Interviewer: The starting design is an antibody Fv against a MerR family transcriptional regulator from Bacilli, possibly one domain of it.

Target: MHILSSGEIAQLFQISKYKIRHYIDEGILVPKRNPENGYYYFEETDIYRLYQIILFRKIGFSIQEIKESLLGEKVTTILE

Starting design: VH: EVQLQESGPSLVKPSQTLSLTCSVTGDSFSSILVSWIRKFPGNKLEYMGYIFGVGFTNYHPSLKSRISITRDTSKNQYYLQLNSVTTEDTATYYCASGGPFVWGAGTTVTVSS VL: DIVLTQSPATLSVTPGDSVSLSCRASQSVGSMLHWYQQKSHESPRLLIKYASMRASGIPSRFSGSGSGTDFTLSINSVETEDFGMYFCQQAGTLLPTFGGGTKLEIK

Predicted starting complex, target first:
Amino acid sequence: MHILSSGEIAQLFQISKYKIRHYIDEGILVPKRNPENGYYYFEETDIYRLYQIILFRKIGFSIQEIKESLLGEKVTTILE
Amino acid sequence: EVQLQESGPSLVKPSQTLSLTCSVTGDSFSSILVSWIRKFPGNKLEYMGYIFGVGFTNYHPSLKSRISITRDTSKNQYYLQLNSVTTEDTATYYCASGGPFVWGAGTTVTVSS
Amino acid sequence: DIVLTQSPATLSVTPGDSVSLSCRASQSVGSMLHWYQQKSHESPRLLIKYASMRASGIPSRFSGSGSGTDFTLSINSVETEDFGMYFCQQAGTLLPTFGGGTKLEIK
Repeated sequence: MHILSSGEIAQLFQISKYKIRHYIDEGILVPKRNPENGYYYFEETDIYRLYQIILFRKIGFSIQEIKESLLGEKVTTILE
Repeated sequence: EVQLQESGPSLVKPSQTLSLTCSVTGDSFSSILVSWIRKFPGNKLEYMGYIFGVGFTNYHPSLKSRISITRDTSKNQYYLQLNSVTTEDTATYYCASGGPFVWGAGTTVTVSS
Repeated sequence: DIVLTQSPATLSVTPGDSVSLSCRASQSVGSMLHWYQQKSHESPRLLIKYASMRASGIPSRFSGSGSGTDFTLSINSVETEDFGMYFCQQAGTLLPTFGGGTKLEIK
């Protein structure tokens, strides 16, 4: 129970699969893909990332502001 | 709006297991991430660990060998179990939702003979 | 662990004074820093989220600034209800950490 499909993560957060695809297309959510069938799968860090994205969207952050805040969170904590 | 309330014993003997319950009311998003945090005498805070999403747990390394965080989603209750307590575990224990945190009321636990 | 160092440990002021509280992180946390107030016999209350955003219901005399490693909580014209403990918390890692706190007390 440590990976989720797109449908499962959409259900967990009660958001549409279209929003999940949008966040992937914008590069703020970066799940892994199964190389044999191309389906996305979401690990705990991806699920936490989506939780943070939803929080930032609720307080009015743009997608660009979210990119700047979250994509550097673990790799480059020096980014703003 | 989310509200959290801790419950459990106020006194535990050394070497026993401390067991606490957090009851959460509010929307389902507020309870996706629930943490346990304690405040020692002297006003120092320690983040103990969380339960997140479909049941992922993560614990402070110094507690990892003796801590367990679990939940019952049908009751919207979250549980802390801390084994083999000593007097150094005397603290006020909080559950909290989210990040940034919304804190429960807190419950003071004394570990004493 | 990211260590957060708050200074000063205690700040004695009279109502009406303006004050600044410092939180320094041992490594960058970007803007992922929150401030809490805790009065005697109460739970902590969120004041400032993400370094600079006031939480809902927090008076405008509270403000936050900084990024990376150096953060400041400012209280413009301290009121009697503001005395108590102030904690910073980093959320730049999966397991957050807290600063040691600053006690704001009446002079």

How does it sit?

Designer: All structures and outcomes here come from computational predictions of the interface, not from measurements. Binder residues are marked HC or LC, for heavy or light chain, and numbered sequentially along each; unmarked residues are the target's.

The interface is largely hydrophobic. HC Phe29, HC Ile32, HC Leu33 and HC Phe52 gather around target Tyr51, while HC Tyr50 hydrogen-bonds to Glu44 on the same helix. LC Tyr50 and LC Met53 together cover Phe56, Ile59 and Phe61.

Interviewer: What happens with HC Leu33 to Trp and HC Phe56 to Lys?

Designer: The leucine touches target Tyr51, and the phenylalanine rests against His2, Glu44 and Ile47. Predicted affinity is lower. No reliable pose emerges, so crowding by tryptophan and lost aromatic packing are only possibilities.

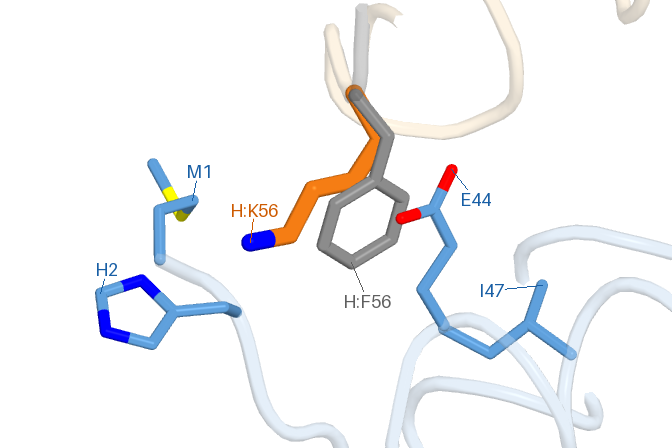
HC Phe56 to Lys on the earlier pose, with the old side chain gray, the new one orange, and target Met1, His2, Glu44 and Ile47 blue. These views use one predicted model apiece and draw its polar contacts as dashes; the description keeps to bonds found in a majority of the models.

Interviewer: And HC Phe56 to Trp with LC Ser28 to Leu?

Designer: HC Phe56 has those same neighbors, and the serine grazes target Ile78. This is a predicted gain, and both changes carry forward. Tryptophan keeps the old contacts and adds Leu4, while the leucine finds no steady partner. The pose shifts: LC Ser31 meets Ser69 and LC Met32 meets Gln52 and Phe56, though HC Val54 leaves Leu4 and Leu12. The broader ring plausibly helps, but its effect isn't isolated.

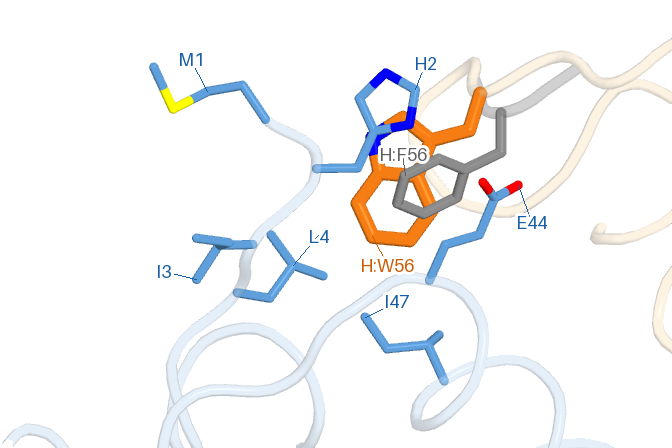
HC Phe56 to Trp, with target Met1, His2, Ile3, Leu4, Glu44 and Ile47.

Interviewer: What about HC Tyr50 to Phe?

Designer: The tyrosine hydrogen-bonds to target Glu44. The predicted loss is large, and the pose becomes uncertain. Only the hydroxyl is removed, which suggests that its bond helps anchor the binder.

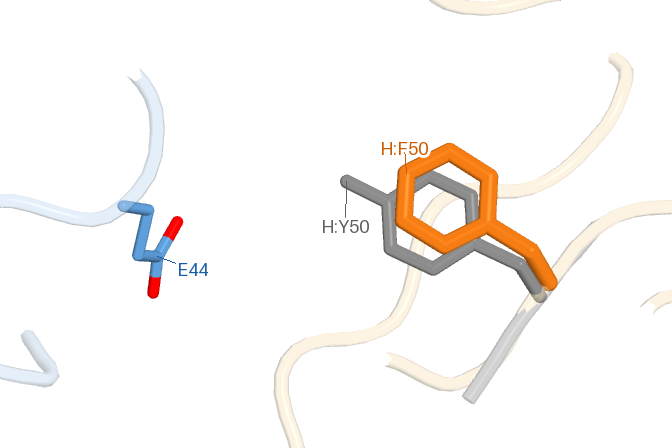
HC Tyr50 to Phe, beside target Glu44.

Interviewer: How does HC Tyr50 to Arg fare with LC Gly30 to Ala?

Designer: The tyrosine bonds to target Glu44, and the glycine skims Ser69. Predicted affinity is much lower. Arginine could in principle pair with glutamate, but there is no dependable pose to show that, and either change could be responsible.

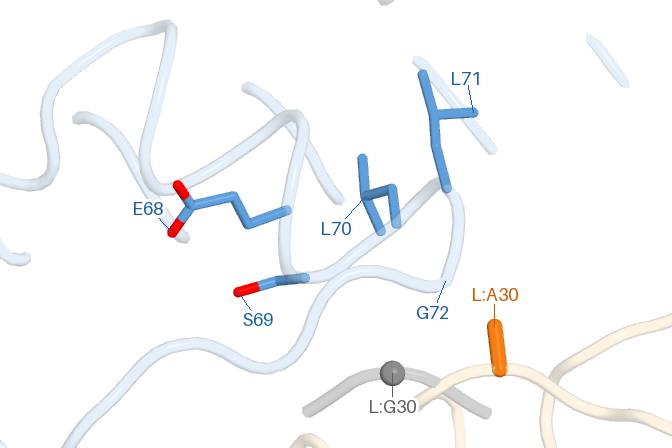
LC Gly30 to Ala, near target Glu68 through Gly72.

Interviewer: Take HC Phe52 to Tyr with LC Tyr50 to Phe.

Designer: HC Phe52 lies against target Ile47, Tyr48 and Tyr51; LC Tyr50 covers Phe56 and Ile59. The pair brings a large predicted loss, with no clear placement. Burying a new hydroxyl may be costly, or the one removed from the light chain may matter.

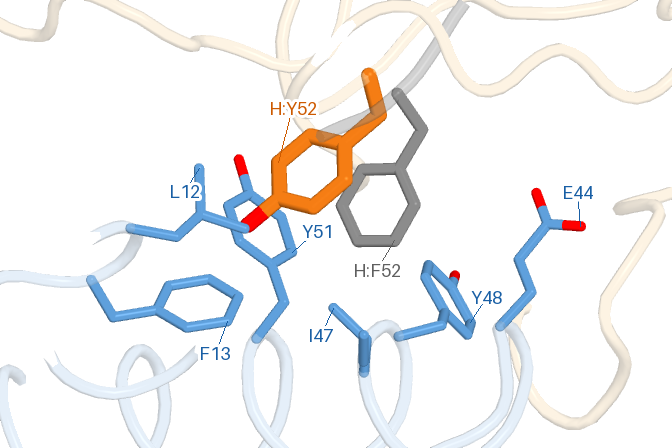
HC Phe52 to Tyr on the earlier pose, near target Glu44, Ile47, Tyr48 and Tyr51.

Interviewer: And HC Tyr50 to Gln?

Designer: This again replaces target Glu44's partner. Predicted affinity falls sharply, and the pose is unresolved. Glutamine can donate a hydrogen bond, but probably lacks tyrosine's reach and rigidity.

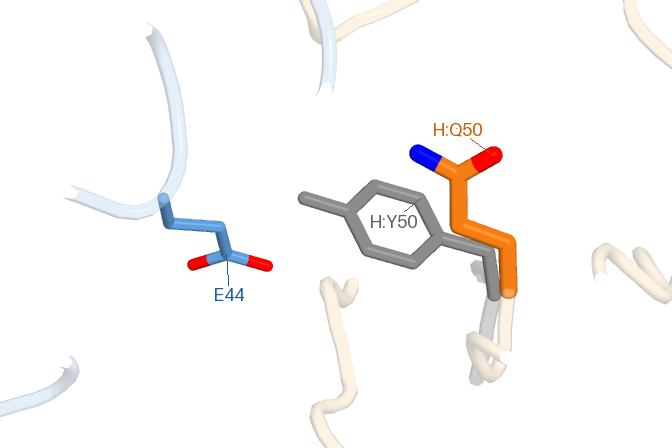
HC Tyr50 to Gln on the earlier pose, beside target Glu44.

Interviewer: What comes of HC Phe52 to Leu with LC Gly92 to Tyr?

Designer: The phenylalanine contacts target Ile47, Tyr48 and Tyr51, while the glycine has no regular partner. Predicted affinity is higher, making this the best design so far. Leucine touches only Ile47, and the new tyrosine makes no lasting contact. As the pose shifts, HC Ser28 hydrogen-bonds to Gln14, HC Ile32 reaches Leu12 and HC Val54 regains Leu4. Meanwhile HC Leu33 leaves Tyr51, LC Ser31 leaves Ser69 and LC Met32 loosens from Gln52. A smaller hydrophobic side chain may let the heavy chain settle better, though neither change can take sole credit.

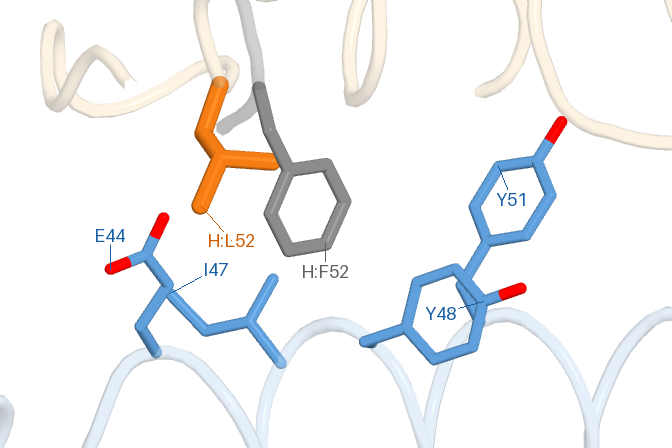
HC Phe52 to Leu, with target Glu44, Ile47, Tyr48 and Tyr51.

Interviewer: How about HC Phe29 to Ile with HC Tyr50 to Phe?

Designer: HC Phe29 nestles among target Phe13, Tyr51, Ile54 and Leu55, and HC Tyr50 holds Glu44. A large predicted loss follows, without a trustworthy pose. Removing the hydroxyl is already costly alone, so this says little about isoleucine.

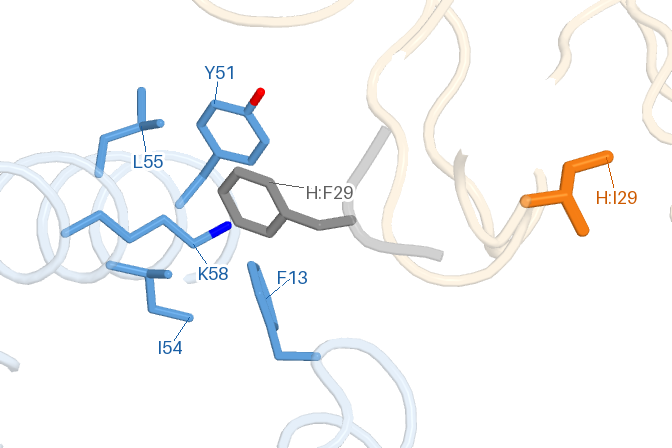
HC Phe29 to Ile on the earlier pose, among target Phe13, Tyr51, Ile54, Leu55 and Lys58.

Interviewer: And HC Ser28 to Asp with HC Leu52 to Gly?

Designer: The serine bonds to target Gln14, and the leucine touches Ile47. Predicted affinity is far lower, and the binder's position is unclear. Glycine may leave a gap and loosen the loop, while aspartate may disturb the bond.

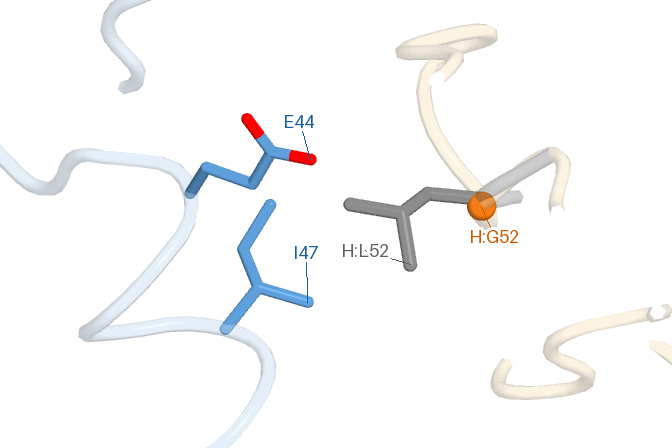
HC Leu52 to Gly on the earlier pose, near target Glu44 and Ile47.

Interviewer: What about HC Phe29 to Ile with HC Trp56 to Arg?

Designer: The phenylalanine fills the patch around target Phe13 and Tyr51; the tryptophan now spans His2, Ile3, Leu4, Glu44 and Ile47. The result is a large predicted loss. With no settled pose, I can only infer that giving up aromatic packing at one or both sites hurts.

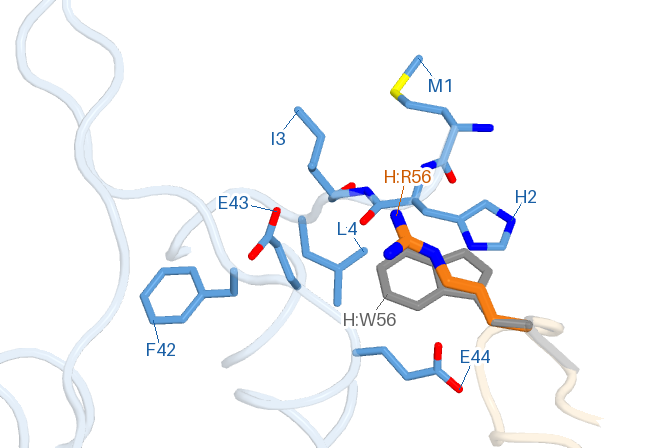
HC Trp56 to Arg on the earlier pose, with target Met1 through Leu4 and Phe42 through Glu44.

Interviewer: Consider HC Tyr50 to Phe with LC Met32 to Ala.

Designer: The tyrosine bonds to target Glu44, while the methionine only brushes Gln52. Predicted affinity drops steeply, with no convincing pose. The missing hydroxyl could account for that, leaving alanine's effect unknown.

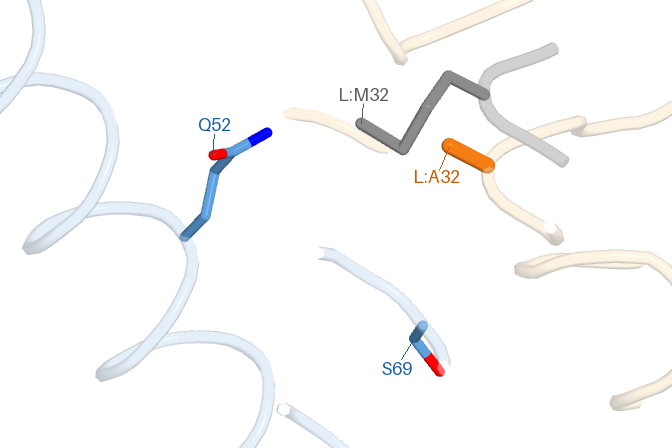
LC Met32 to Ala, near target Gln52 and Ser69.

Interviewer: And LC Ala91 to Ser?

Designer: The alanine makes a backbone hydrogen bond with target Tyr48. This change alone gives a predicted gain and is kept. Backbone bonding now extends to Gln52, which loses a hydrogen bond with LC Tyr50. HC Leu33 regains Tyr51, and LC Met32 settles against Gln52 and Phe56. A small polar residue seems to suit this spot, perhaps by adjusting the loop so that nearby packing improves.

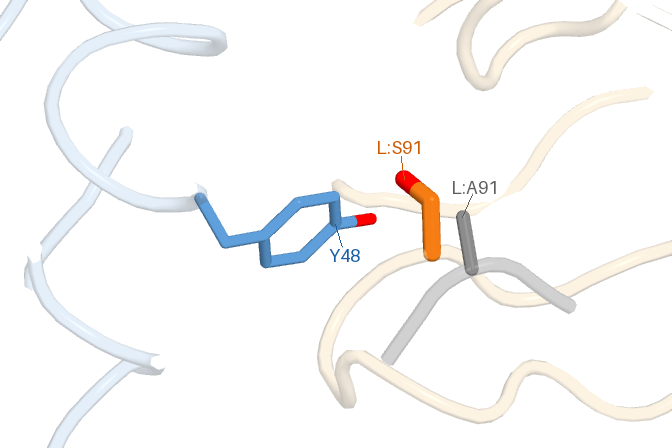
LC Ala91 to Ser, beside target Tyr48.

Interviewer: What do HC Ser28 to Leu and LC Met32 to Leu do?

Designer: The serine bonds to target Gln14; the methionine contacts Gln52, Phe56 and Leu70. Predicted affinity is essentially unchanged, so the best design so far stays. HC Leu28 rests against Gln14 without the bond, LC Leu32 keeps only Phe56, and HC Ile32 loses Leu12. Those lost contacts may be dispensable, or the new packing may compensate.

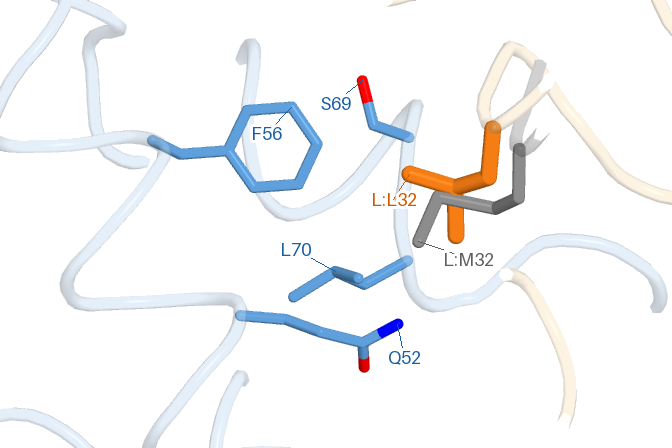
LC Met32 to Leu, with target Gln52, Phe56, Ser69 and Leu70.

Interviewer: How about HC Ser97 to Tyr with LC Ser91 to Lys?

Designer: HC Ser97 lightly touches target Tyr51, and LC Ser91 has backbone bonds with Tyr48 and Gln52. There is a large predicted loss, and the pose is in doubt. Both replacements are much bigger, so crowding is a reasonable guess.

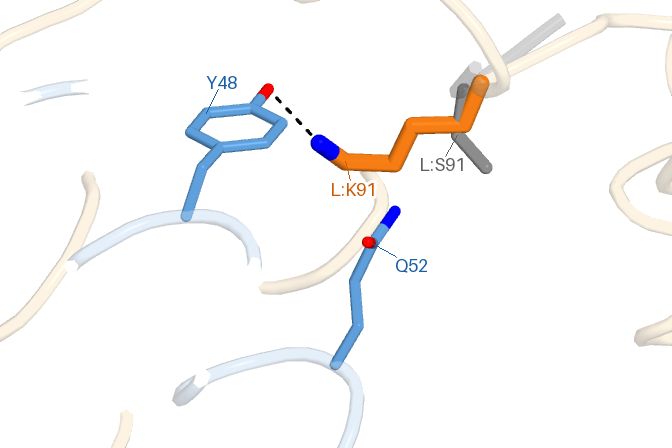
LC Ser91 to Lys, near target Tyr48 and Gln52.

Interviewer: And HC Phe29 to Tyr with HC Leu33 to Arg?

Designer: The phenylalanine contacts target Phe13, Tyr51, Ile54 and Leu55; the leucine touches Tyr48 and Tyr51. Predicted affinity is much lower. Tyrosine trades Tyr51 and Leu55 for Lys58, and arginine keeps only Tyr48. HC Ser28 loses its Gln14 bond, though LC Leu94 picks up Thr45. Both changed residues leave Tyr51, suggesting that its surroundings favor nonpolar partners.

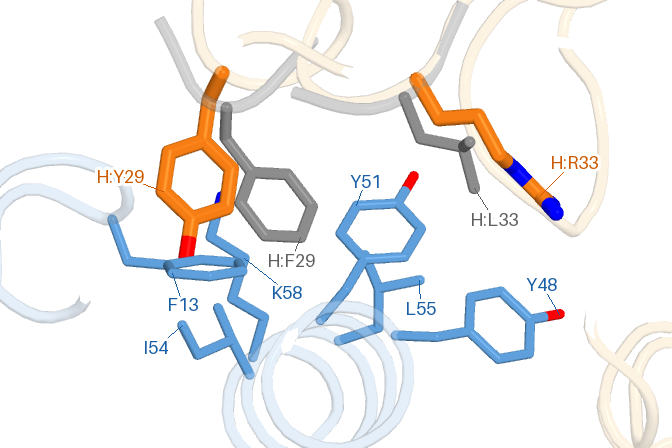
HC Phe29 to Tyr and HC Leu33 to Arg, with target Phe13, Tyr48, Tyr51, Ile54, Leu55 and Lys58.

Interviewer: What happens with HC Phe29 to Trp and HC Val54 to Met?

Designer: The phenylalanine occupies that same patch, and the valine touches target Leu4 and Leu12. The predicted loss is large. Tryptophan also trades Tyr51 and Leu55 for Lys58, while methionine exchanges Leu4 for Ile47. HC Ser28 loses its Gln14 bond, HC Ile32 loses Leu12 and HC Leu52 loses Ile47. The patch may not fit anything larger than phenylalanine, although methionine could also be displacing its neighbors.

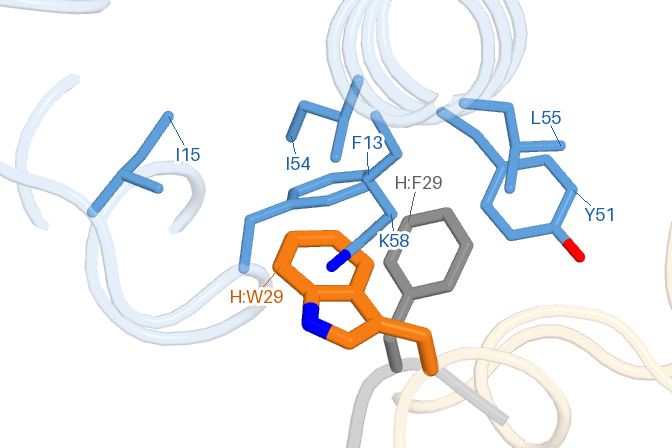
HC Phe29 to Trp, among target Phe13, Ile15, Tyr51, Ile54, Leu55 and Lys58.

Interviewer: And HC Tyr50 to Arg by itself?

Designer: The tyrosine still bonds to target Glu44. Predicted affinity is lower, even though arginine forms a salt bridge there. LC Tyr92 gains Lys74 and LC Leu94 gains Thr45, but HC Leu33 loses Tyr51, LC Met32 loses Phe56 and LC Tyr50 loses Ile59. The charge pair apparently comes at the expense of hydrophobic packing elsewhere.

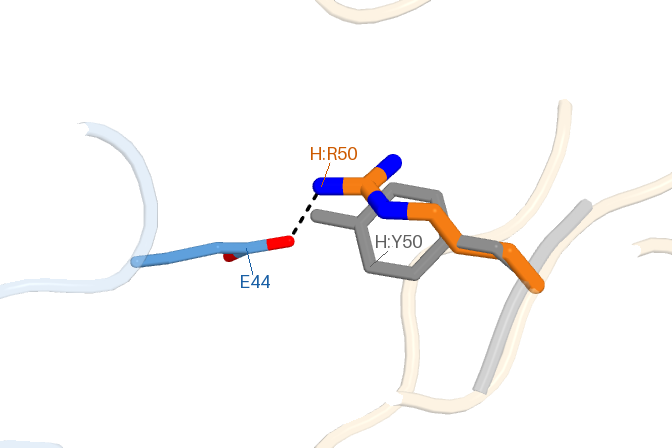
HC Tyr50 to Arg, beside target Glu44.

Interviewer: What about HC Leu52 to Arg with HC Thr57 to Ala?

Designer: The leucine rests on target Ile47, and the threonine just reaches Glu44. This variant shows a large predicted loss and cannot be placed reliably. A charge against hydrophobic Ile47 is a plausible cause, though alanine may contribute.

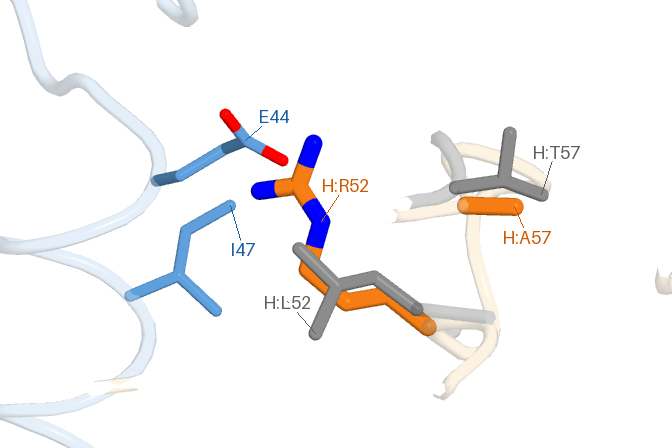
HC Leu52 to Arg and HC Thr57 to Ala on the earlier pose, near target Glu44 and Ile47.

Interviewer: Which design comes out best overall?

Designer: The one combining HC Phe52 to Leu, HC Phe56 to Trp, LC Ser28 to Leu, LC Ala91 to Ser and LC Gly92 to Tyr. Its predicted affinity is far higher than the starting design's, and its interface is confidently modelled.

Final design: VH: EVQLQESGPSLVKPSQTLSLTCSVTGDSFSSILVSWIRKFPGNKLEYMGYILGVGWTNYHPSLKSRISITRDTSKNQYYLQLNSVTTEDTATYYCASGGPFVWGAGTTVTVSS VL: DIVLTQSPATLSVTPGDSVSLSCRASQLVGSMLHWYQQKSHESPRLLIKYASMRASGIPSRFSGSGSGTDFTLSINSVETEDFGMYFCQQSYTLLPTFGGGTKLEIK

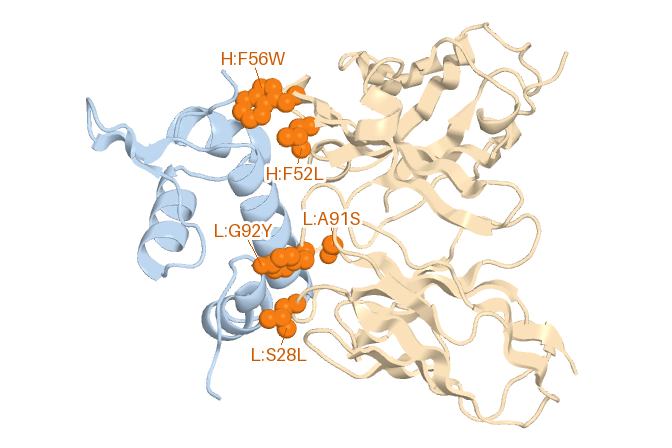
The whole final complex, with the target pale blue, the binder pale orange and side chains that differ from the start as orange spheres.

Interviewer: So what does this target want from a binder?

Designer: The predictions favor closely fitted hydrophobic side chains: HC Phe29 among target Phe13, Tyr51, Ile54 and Leu55, aliphatic HC Ile32 and HC Leu33 around Tyr51, compact HC Leu52 on Ile47, and broad HC Trp56 across the target's N-terminal residues. LC Met32, LC Tyr50 and LC Met53 extend the cover over Phe56, Ile59 and Phe61.

Among polar contacts, single changes support HC Tyr50, with its hydroxyl on Glu44, and small LC Ser91 beside Tyr48 and Gln52. The final model also has an HC Asp27 salt bridge to Lys58 and an HC Gly98 backbone bond to Tyr51, neither probed by a variant.

The predictions argue most clearly against replacing HC Tyr50, even with a complementary charge. On the weaker evidence of paired changes, they also disfavor larger rings at HC 29, positive charges at HC 33, HC 52 and HC 56, and bulk at HC 97 or LC 91.